Scientist: The target is the AraC effector-binding domain-containing protein from Tessaracoccus: MSDTLISSDAGWPEPALLEGEAIPTAVVRHDGVTVADLRDLFDSAYSKVALALGAQSNPPAGPAIAVYEGDVASTFSIEIGFPVDTALADPQDDIVGSELPPGPLAALTHIGPYDRLPDAWASLMGWLSTEGHTPGRRFGEIYVSEPGPDADPERLRTDLFVTLA

The starting minibinder is: MDEKYKKAVKVLTELADVFDEAKKEGDEDFLAKAGFIRYIAQQLYDDYGGNDEELRSLWARIQ

In silico complex, binder last:
């Protein structure tokens, strides 16, 4: 049984606390953005990161990720990219080294279509409140399966996490 | 009109515009990655009891 993001084949069908170590990532980071910016940021980020990693023989070590930091209803930061086996030492153009956070954090796996993700987030955040925990500043999505024309929406897997204050 | 309400209208308006364009263009990749953002929009809408006509109209465009 694994207590780290990325390494759980079964995931967390019910909200759970994780205590695992941080996982290195390679990302494009944007600070001071608003929700109006998000679609443009997602449009090119993953391909840019994947190309840079390929050129360094350090290919993505897991699924696509997005990590929000701060007050998303105002201005916030976002990191878009992939986990890696080898941490990036120096920035390459727009690509910087970062991490999926270590524990303590809370996680939940959502199986199903993307339009029910808000319900999954509500379940995770409600569970935190019931357990007496305060959410931290970082909220992440791990897109374990990608949607596509051949994908069954009811089998899509998205792992959610939030750091604890 | 309080600052919290103004923020809710601003954020929901920006999201509704983004979602309208994404849906019009069939951008399933973005829509699949908008889960947390839609959750935030839901919280802003719910803060006003789900009865405000302007917020409800904006929220409907984000669905």
């Amino acid at each position: 049984m694994s207590d780290t993001l990325i390494s759980s084949d079964a995931g967390w069908p019910e909200p759970a606390l994780l205590e695992g170590e941080a996982i290195p990532t390679a990302v494009v980071r944007h600070d001071g953005v608003t929700v109006a910016d998000l679609r443009d940021l997602f449009d090119s980020a993953y391909s840019k990161v994947a190309l840079a990693l390929g050129a360094q023989s350090n290919p993505p070590a897991g699924p696509a990720i997005a990590v929000y930091e701060g007050d998303v209803a105002s201005t916030f930061s976002i990191e878009i990219g992939f986990p890696v086996d080898t941490a990036l030492a120096d920035p390459q153009d727009d690509i910087v080294g970062s991490e999926l956070p270590p524990g303590p954090l809370a996680a939940l796996t959502h199986i199903g279509p993307y339009d029910r993700l808000p319900d999954a987030w509500a379940s995770l955040m409600g569970w935190l409140s019931t357990e007496g925990h305060t959410p931290g500043r970082r909220f992440g999505e791990i897109y374990v399966s990608e949607p596509g024309p051949d994908a069954d929406p009811e089998r899509l897997r998205t792992d959610l996490f939030v750091t604890l204050a | 009109m309080d600052e919290k309400y103004k923020k809710a209208v601003k954020v929901l308006t920006e999201l509704a515009d983004v979602f309208d364009e994404a849906k019009k263009e069939g951008d399933e990749d973005f829509l699949a990655k908008a889960g947390f953002i839609r959750y935030i929009a839901q919280q802003l809408y719910d803060d006003y009891g789900g009865n405000d006509e302007e917020l409800r109209s904006l929220w409907a465009r984000i669905q």

Every structure and binding outcome here is computed, not measured.

Does Ala32Tyr/Ile37Tyr hold the target more firmly than the parent sequence, our best so far?

Colleague: No, far less firmly, the predictions say. In the binder's second helix, position 32 still meets target Tyr114 and Pro147, while Tyr37 keeps target Leu38 and Tyr68, hydrogen-bonds to the latter and adds Phe42. But binder Glu28 and Leu31 lose target Tyr114, perhaps because the added bulk shifts the helix. Neither mutation can be blamed individually.

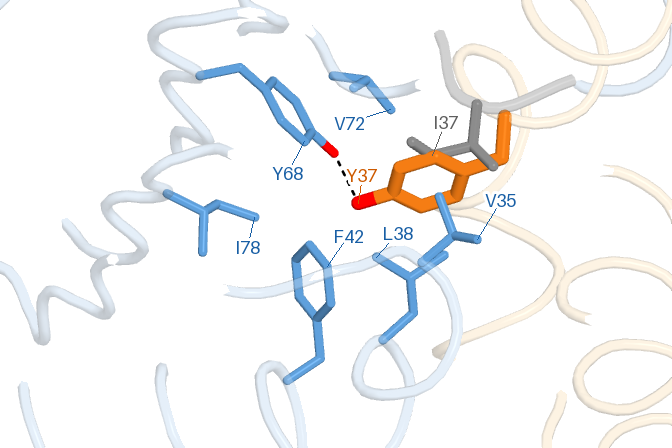
Ile37Tyr near target Leu38, Phe42 and Tyr68, with the old side chain gray, the new orange and target residues blue. In every panel, a dashed line is a polar contact in that particular model; the discussion ignores those that don't recur across predictions.

Scientist: What would you expect from Arg38Lys?

Colleague: Expect roughly unchanged binding. This second-helix position keeps its positive charge and touches target Pro118, but no longer Asp115. Binder Glu28 and Leu31 also release target Tyr114, so that loss alone need not be costly.

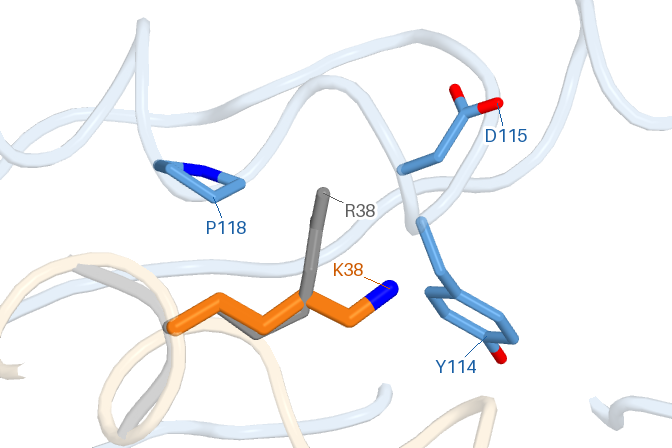
Arg38Lys beside target Asp115 and Pro118.

Scientist: Would Leu31Trp make the binder worse or better?

Colleague: Worse, as modelled. Early in the second helix, leucine rests against target Tyr114, whereas tryptophan finds no steady partner, perhaps being too large. Binder Glu28 loses its hydrogen bond to that tyrosine, and gains elsewhere apparently don't compensate.

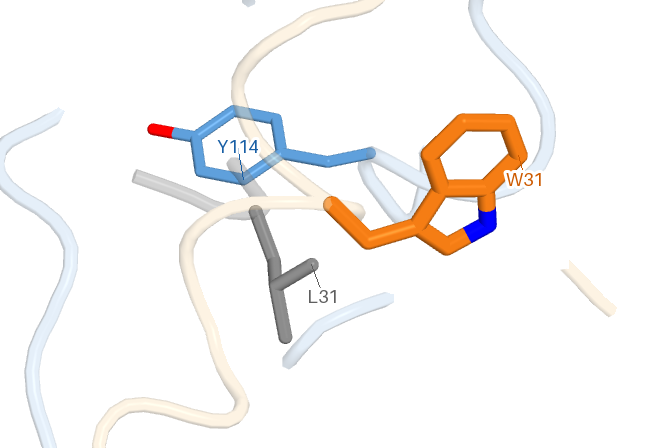
Leu31Trp beside target Tyr114.

Scientist: Does Arg38Gln bind more poorly than the parent sequence?

Colleague: No, it is predicted to bind more strongly, and becomes the parent sequence. Like lysine, glutamine keeps target Pro118 and gives up Asp115, but it leaves the binder's contacts with target Tyr114 intact. A neutral side chain may suit this spot, though the contacts don't explain the gain over arginine.

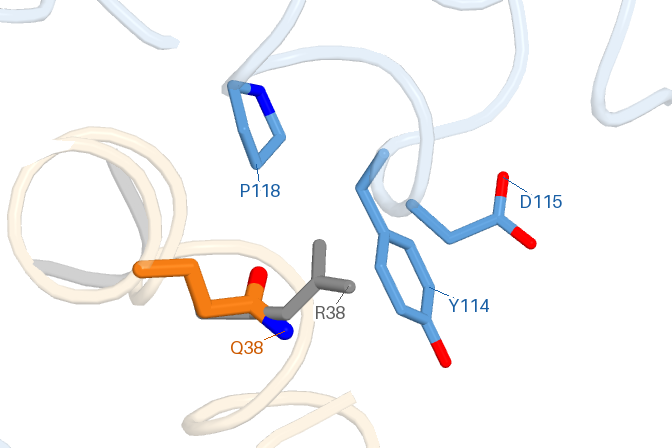
Arg38Gln beside target Asp115 and Pro118.

Scientist: Does Val18Leu/Ile37Leu leave the target bound more firmly?

Colleague: No, about as firmly in the predictions. On the first helix, Leu18 keeps target Ala36 but loses Arg39. Leu37 meets target Leu38 and Tyr68 as isoleucine does, although binder Phe30 loses that leucine. Similar hydrophobic side chains seem tolerated.

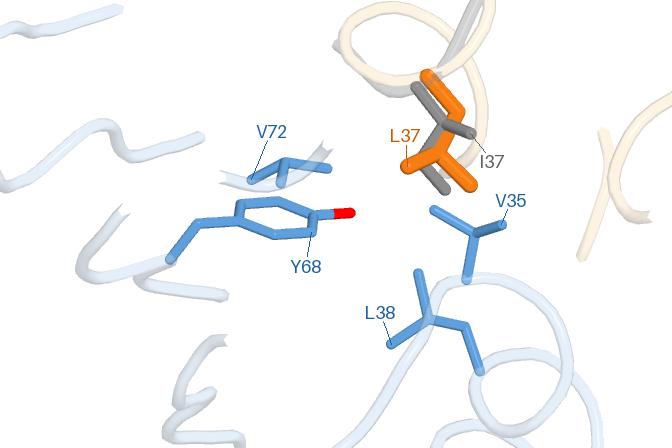
Ile37Leu among target Val35, Leu38, Tyr68 and Val72.

Scientist: What should I expect with Phe36Tyr?

Colleague: Expect much the same binding. Either ring, midway along the second helix, nestles among target Tyr68, Val72, Trp121 and Phe139, with a backbone hydrogen bond to Glu141. Binder Lys33 gains a backbone hydrogen bond with target Tyr143, without evident benefit, so phenylalanine stays.

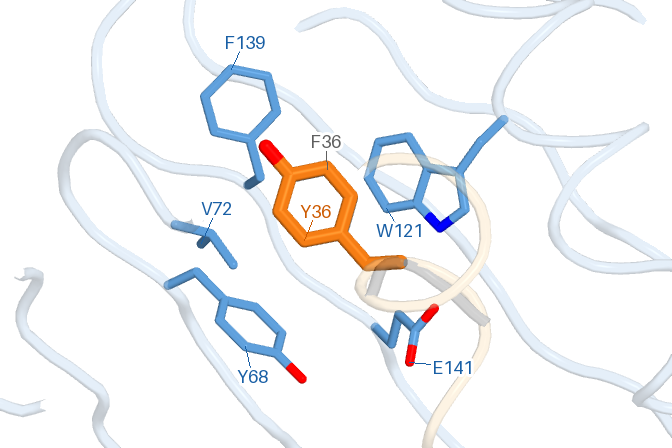
Phe36Tyr among target Tyr68, Val72, Trp121 and Phe139.

Scientist: Would Lys10Arg/Lys33Arg help or hurt?

Colleague: Neither, by prediction. Position 10, on the first helix, has no steady partner either way. On the second, Arg33 lies against target Phe42, Tyr46 and Tyr143 like lysine, though binder Phe30 loses Phe42. Both long, positive side chains plausibly suit these aromatic rings.

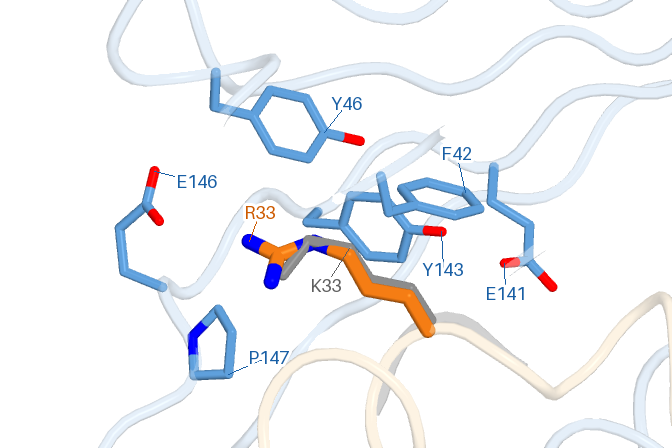
Lys33Arg beside target Phe42, Tyr46 and Tyr143.

Scientist: Is Glu25Asp/Tyr39Arg a weaker binder than the parent sequence?

Colleague: Yes, far weaker, as computed. Asp25, ending the first helix, preserves the salt bridge to target Arg39. The binder's own Arg39, on the second helix, retains target Pro118, Trp121 and Ala122 but loses Met125. Binder contacts with target Tyr114 and Phe42 also go. Putting a charge on that hydrophobic patch is the likelier problem, though the mutations come together.

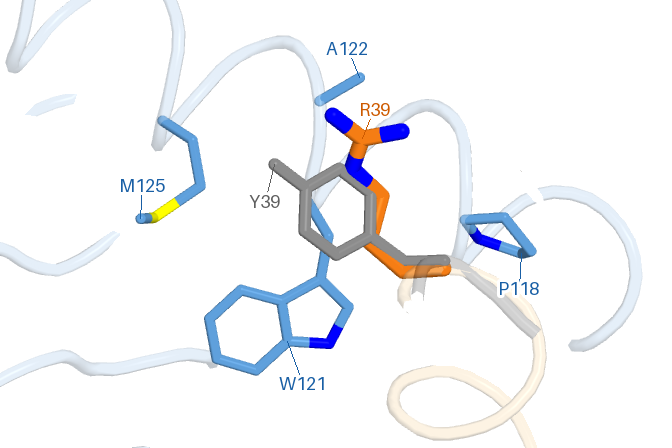
Tyr39Arg near target Pro118, Trp121, Ala122 and Met125.

Scientist: Does Leu15Ile/Phe36Tyr tighten the hold?

Colleague: No, the modelled hold is similar. Ile15, on the first helix, touches target Val35 as leucine does, and Tyr36 keeps phenylalanine's partners. Binder Val18 and Ile37 gain target Val35 while binder Glu14 and Val18 lose Ala36, apparently an even trade.

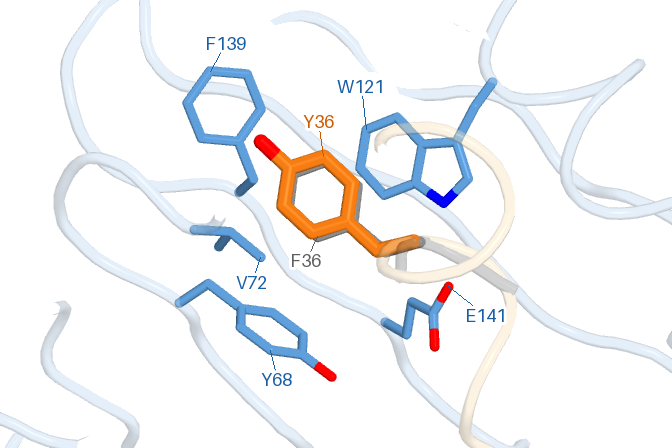
Phe36Tyr with target Tyr68, Val72, Trp121, Phe139 and Glu141.

Scientist: What would you expect from Val11Ala/Glu25Asp?

Colleague: Expect little change. The smaller Ala11 still reaches target Ala73 from the first helix. Asp25 keeps the salt bridge and now lies against target Arg39, which binder Val18 releases. Aspartate's apparent tolerance here strengthens the earlier suspicion of Tyr39Arg.

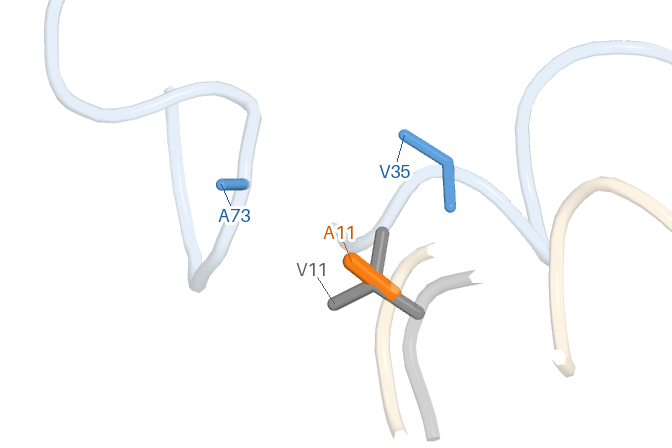
Val11Ala near target Val35 and Ala73.

Scientist: Would Glu21Lys/Lys33Arg be worse or better?

Colleague: Neither, according to the predictions. Position 21, on the first helix, only grazes target Arg39, which may be why reversing its charge is tolerated. Arg33 retains lysine's aromatic partners. Binder Glu28 and Leu31 lose target Tyr114, and binder Phe30 loses Phe42, without clear cost.

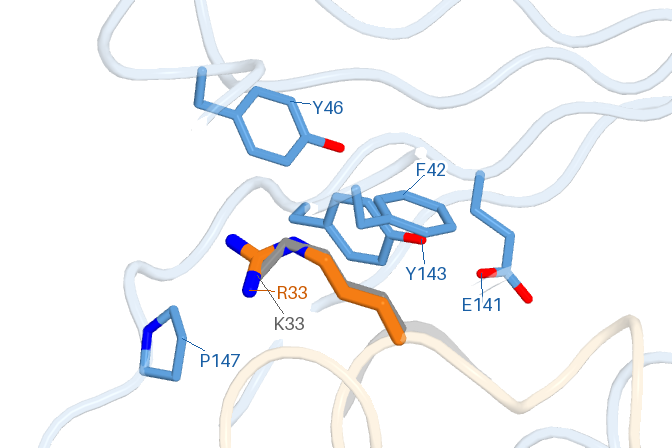
Lys33Arg near target Phe42, Tyr46 and Tyr143.

Scientist: Does Val18Leu alone bind more poorly?

Colleague: No, predicted binding is comparable. This time leucine keeps target Arg39 and loses Ala36, the reverse of its earlier behavior, while binder Phe30 loses target Phe42. Neither of valine's contacts looks indispensable.

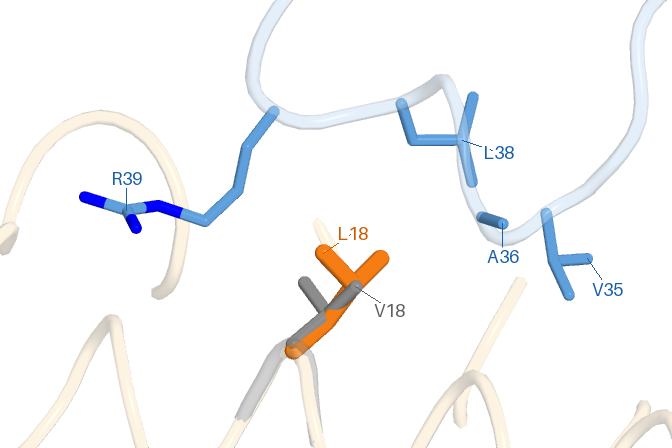
Val18Leu near target Ala36 and Arg39.

Scientist: Does Leu15Ile/Lys33Leu grip more firmly than the parent sequence?

Colleague: No, less firmly, as modelled. Ile15 still meets target Val35, but Leu33 reaches only target Phe42 and Tyr143, dropping Tyr46. Binder Glu14, Glu28 and Phe30 also lose contacts. Since Ile15 is tolerated in another variant, I suspect position 33 needs the reach or charge that lysine and arginine share.

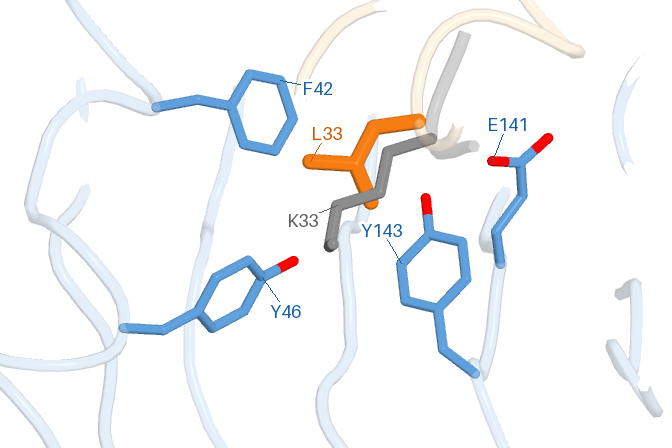
Lys33Leu near target Phe42, Tyr46 and Tyr143.

Scientist: What do you expect of Phe36Lys?

Colleague: Expect much weaker binding. Lysine keeps target Trp121, Phe139 and the backbone hydrogen bond to Glu141, but loses Tyr68 and Val72. A flexible, charged chain probably cannot fill this hydrophobic pocket as either aromatic ring does.

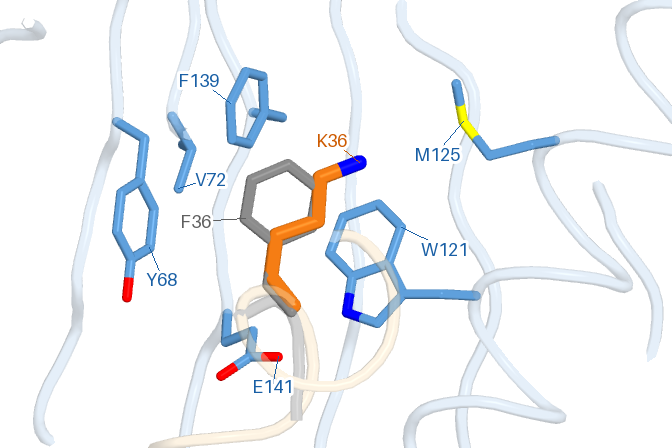
Phe36Lys among target Tyr68, Val72, Trp121 and Phe139.

Scientist: Would Phe36Tyr/Leu44Tyr make binding worse or better?

Colleague: Better, by prediction, and both mutations join Gln38 in the parent sequence. Tyr36 keeps the pocket contacts, and Tyr44, farther along the second helix, touches target Ala73 as leucine does. On the first helix, Lys10 gains a hydrogen bond to target Ser74's backbone, Val11 gains target Val72, and Glu14 gains target Val35, while Val18 loses target Ala36. Phe36Tyr alone changes little, so Tyr44 or the pairing may seat that helix better.

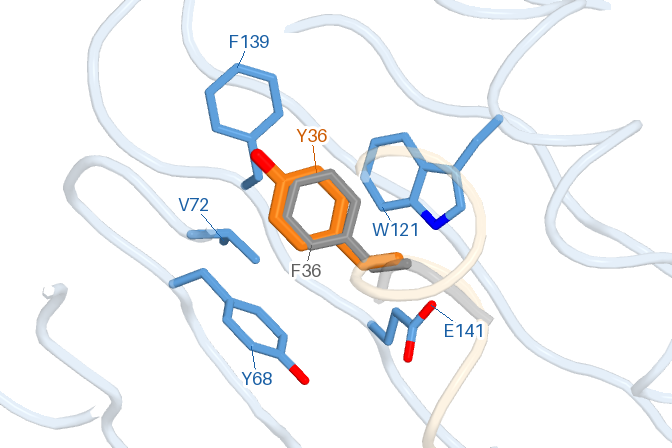
Phe36Tyr surrounded by target Tyr68, Val72, Trp121 and Phe139.

Scientist: Is Ile40Pro a poorer binder than the parent sequence?

Colleague: Yes, far poorer in the predictions. Proline still touches target Val72, but it lacks the backbone hydrogen a helix relies on and probably strains the second helix. Binder Val11, Val18 and Glu28 lose contacts with target Val72, Arg39 and Tyr114 respectively, despite gains elsewhere.

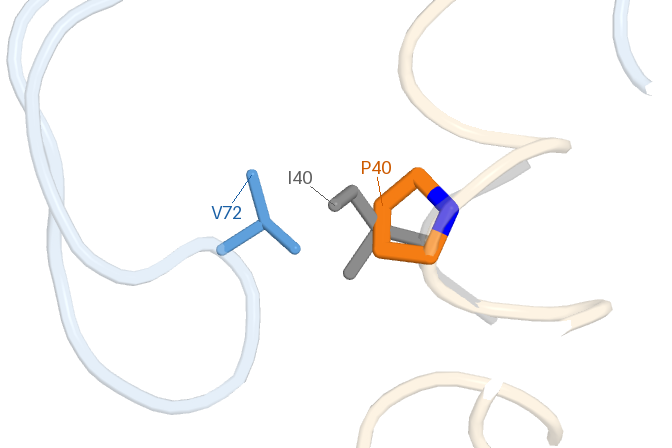
Ile40Pro beside target Val72.

Scientist: Does Tyr39Leu/Ile40Met bind more firmly?

Colleague: No, less firmly, as computed. Leu39 keeps target Trp121 and Ala122 but loses Pro118 and Met125. Met40 retains target Val72, which binder Tyr36 loses, and binder Tyr44 gains a hydrogen bond to target Asp71. Leucine may cover too little of the patch, though methionine could share the blame.

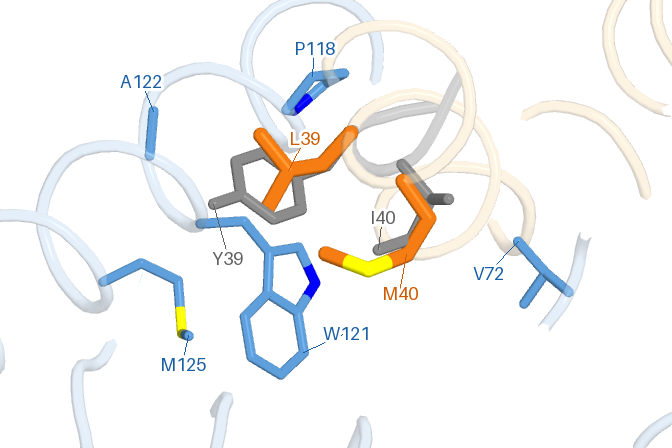
Tyr39Leu/Ile40Met near target Val72, Pro118, Trp121, Ala122 and Met125.

Scientist: Which design is best overall?

Colleague: Phe36Tyr/Arg38Gln/Leu44Tyr, predicted with a confident interface to bind far better than the start: MDEKYKKAVKVLTELADVFDEAKKEGDEDFLAKAGYIQYIAQQYYDDYGGNDEELRSLWARIQ

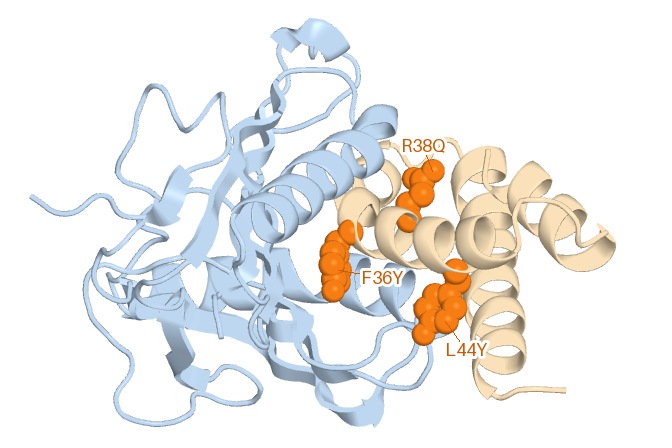
The final complex, with the target pale blue, the binder pale orange and changed side chains as orange spheres.

Scientist: So what does this target want from a binder?

Colleague: The predictions favor an unbroken second helix carrying an aromatic ring at 36 for the pocket around target Tyr68 and Trp121, and tyrosine at 39 spanning target Pro118 to Met125. They favor lysine or arginine at 33 against the target's aromatic rings, leucine at 31 beside target Tyr114, isoleucine or leucine at 37, glutamine at 38, and tyrosine at 44, at least alongside Tyr36.

The first helix tolerates conservative changes, with modest hydrophobic residues at 11, 15 and 18, while acidic residues at 25 and 27 pair with target Arg39. The predictions disfavor lysine at 36, tryptophan at 31 and proline at 40. Less certainly, because these come from paired mutations, they disfavor arginine or leucine at 39, leucine at 33, and tyrosines at 32 and 37 together.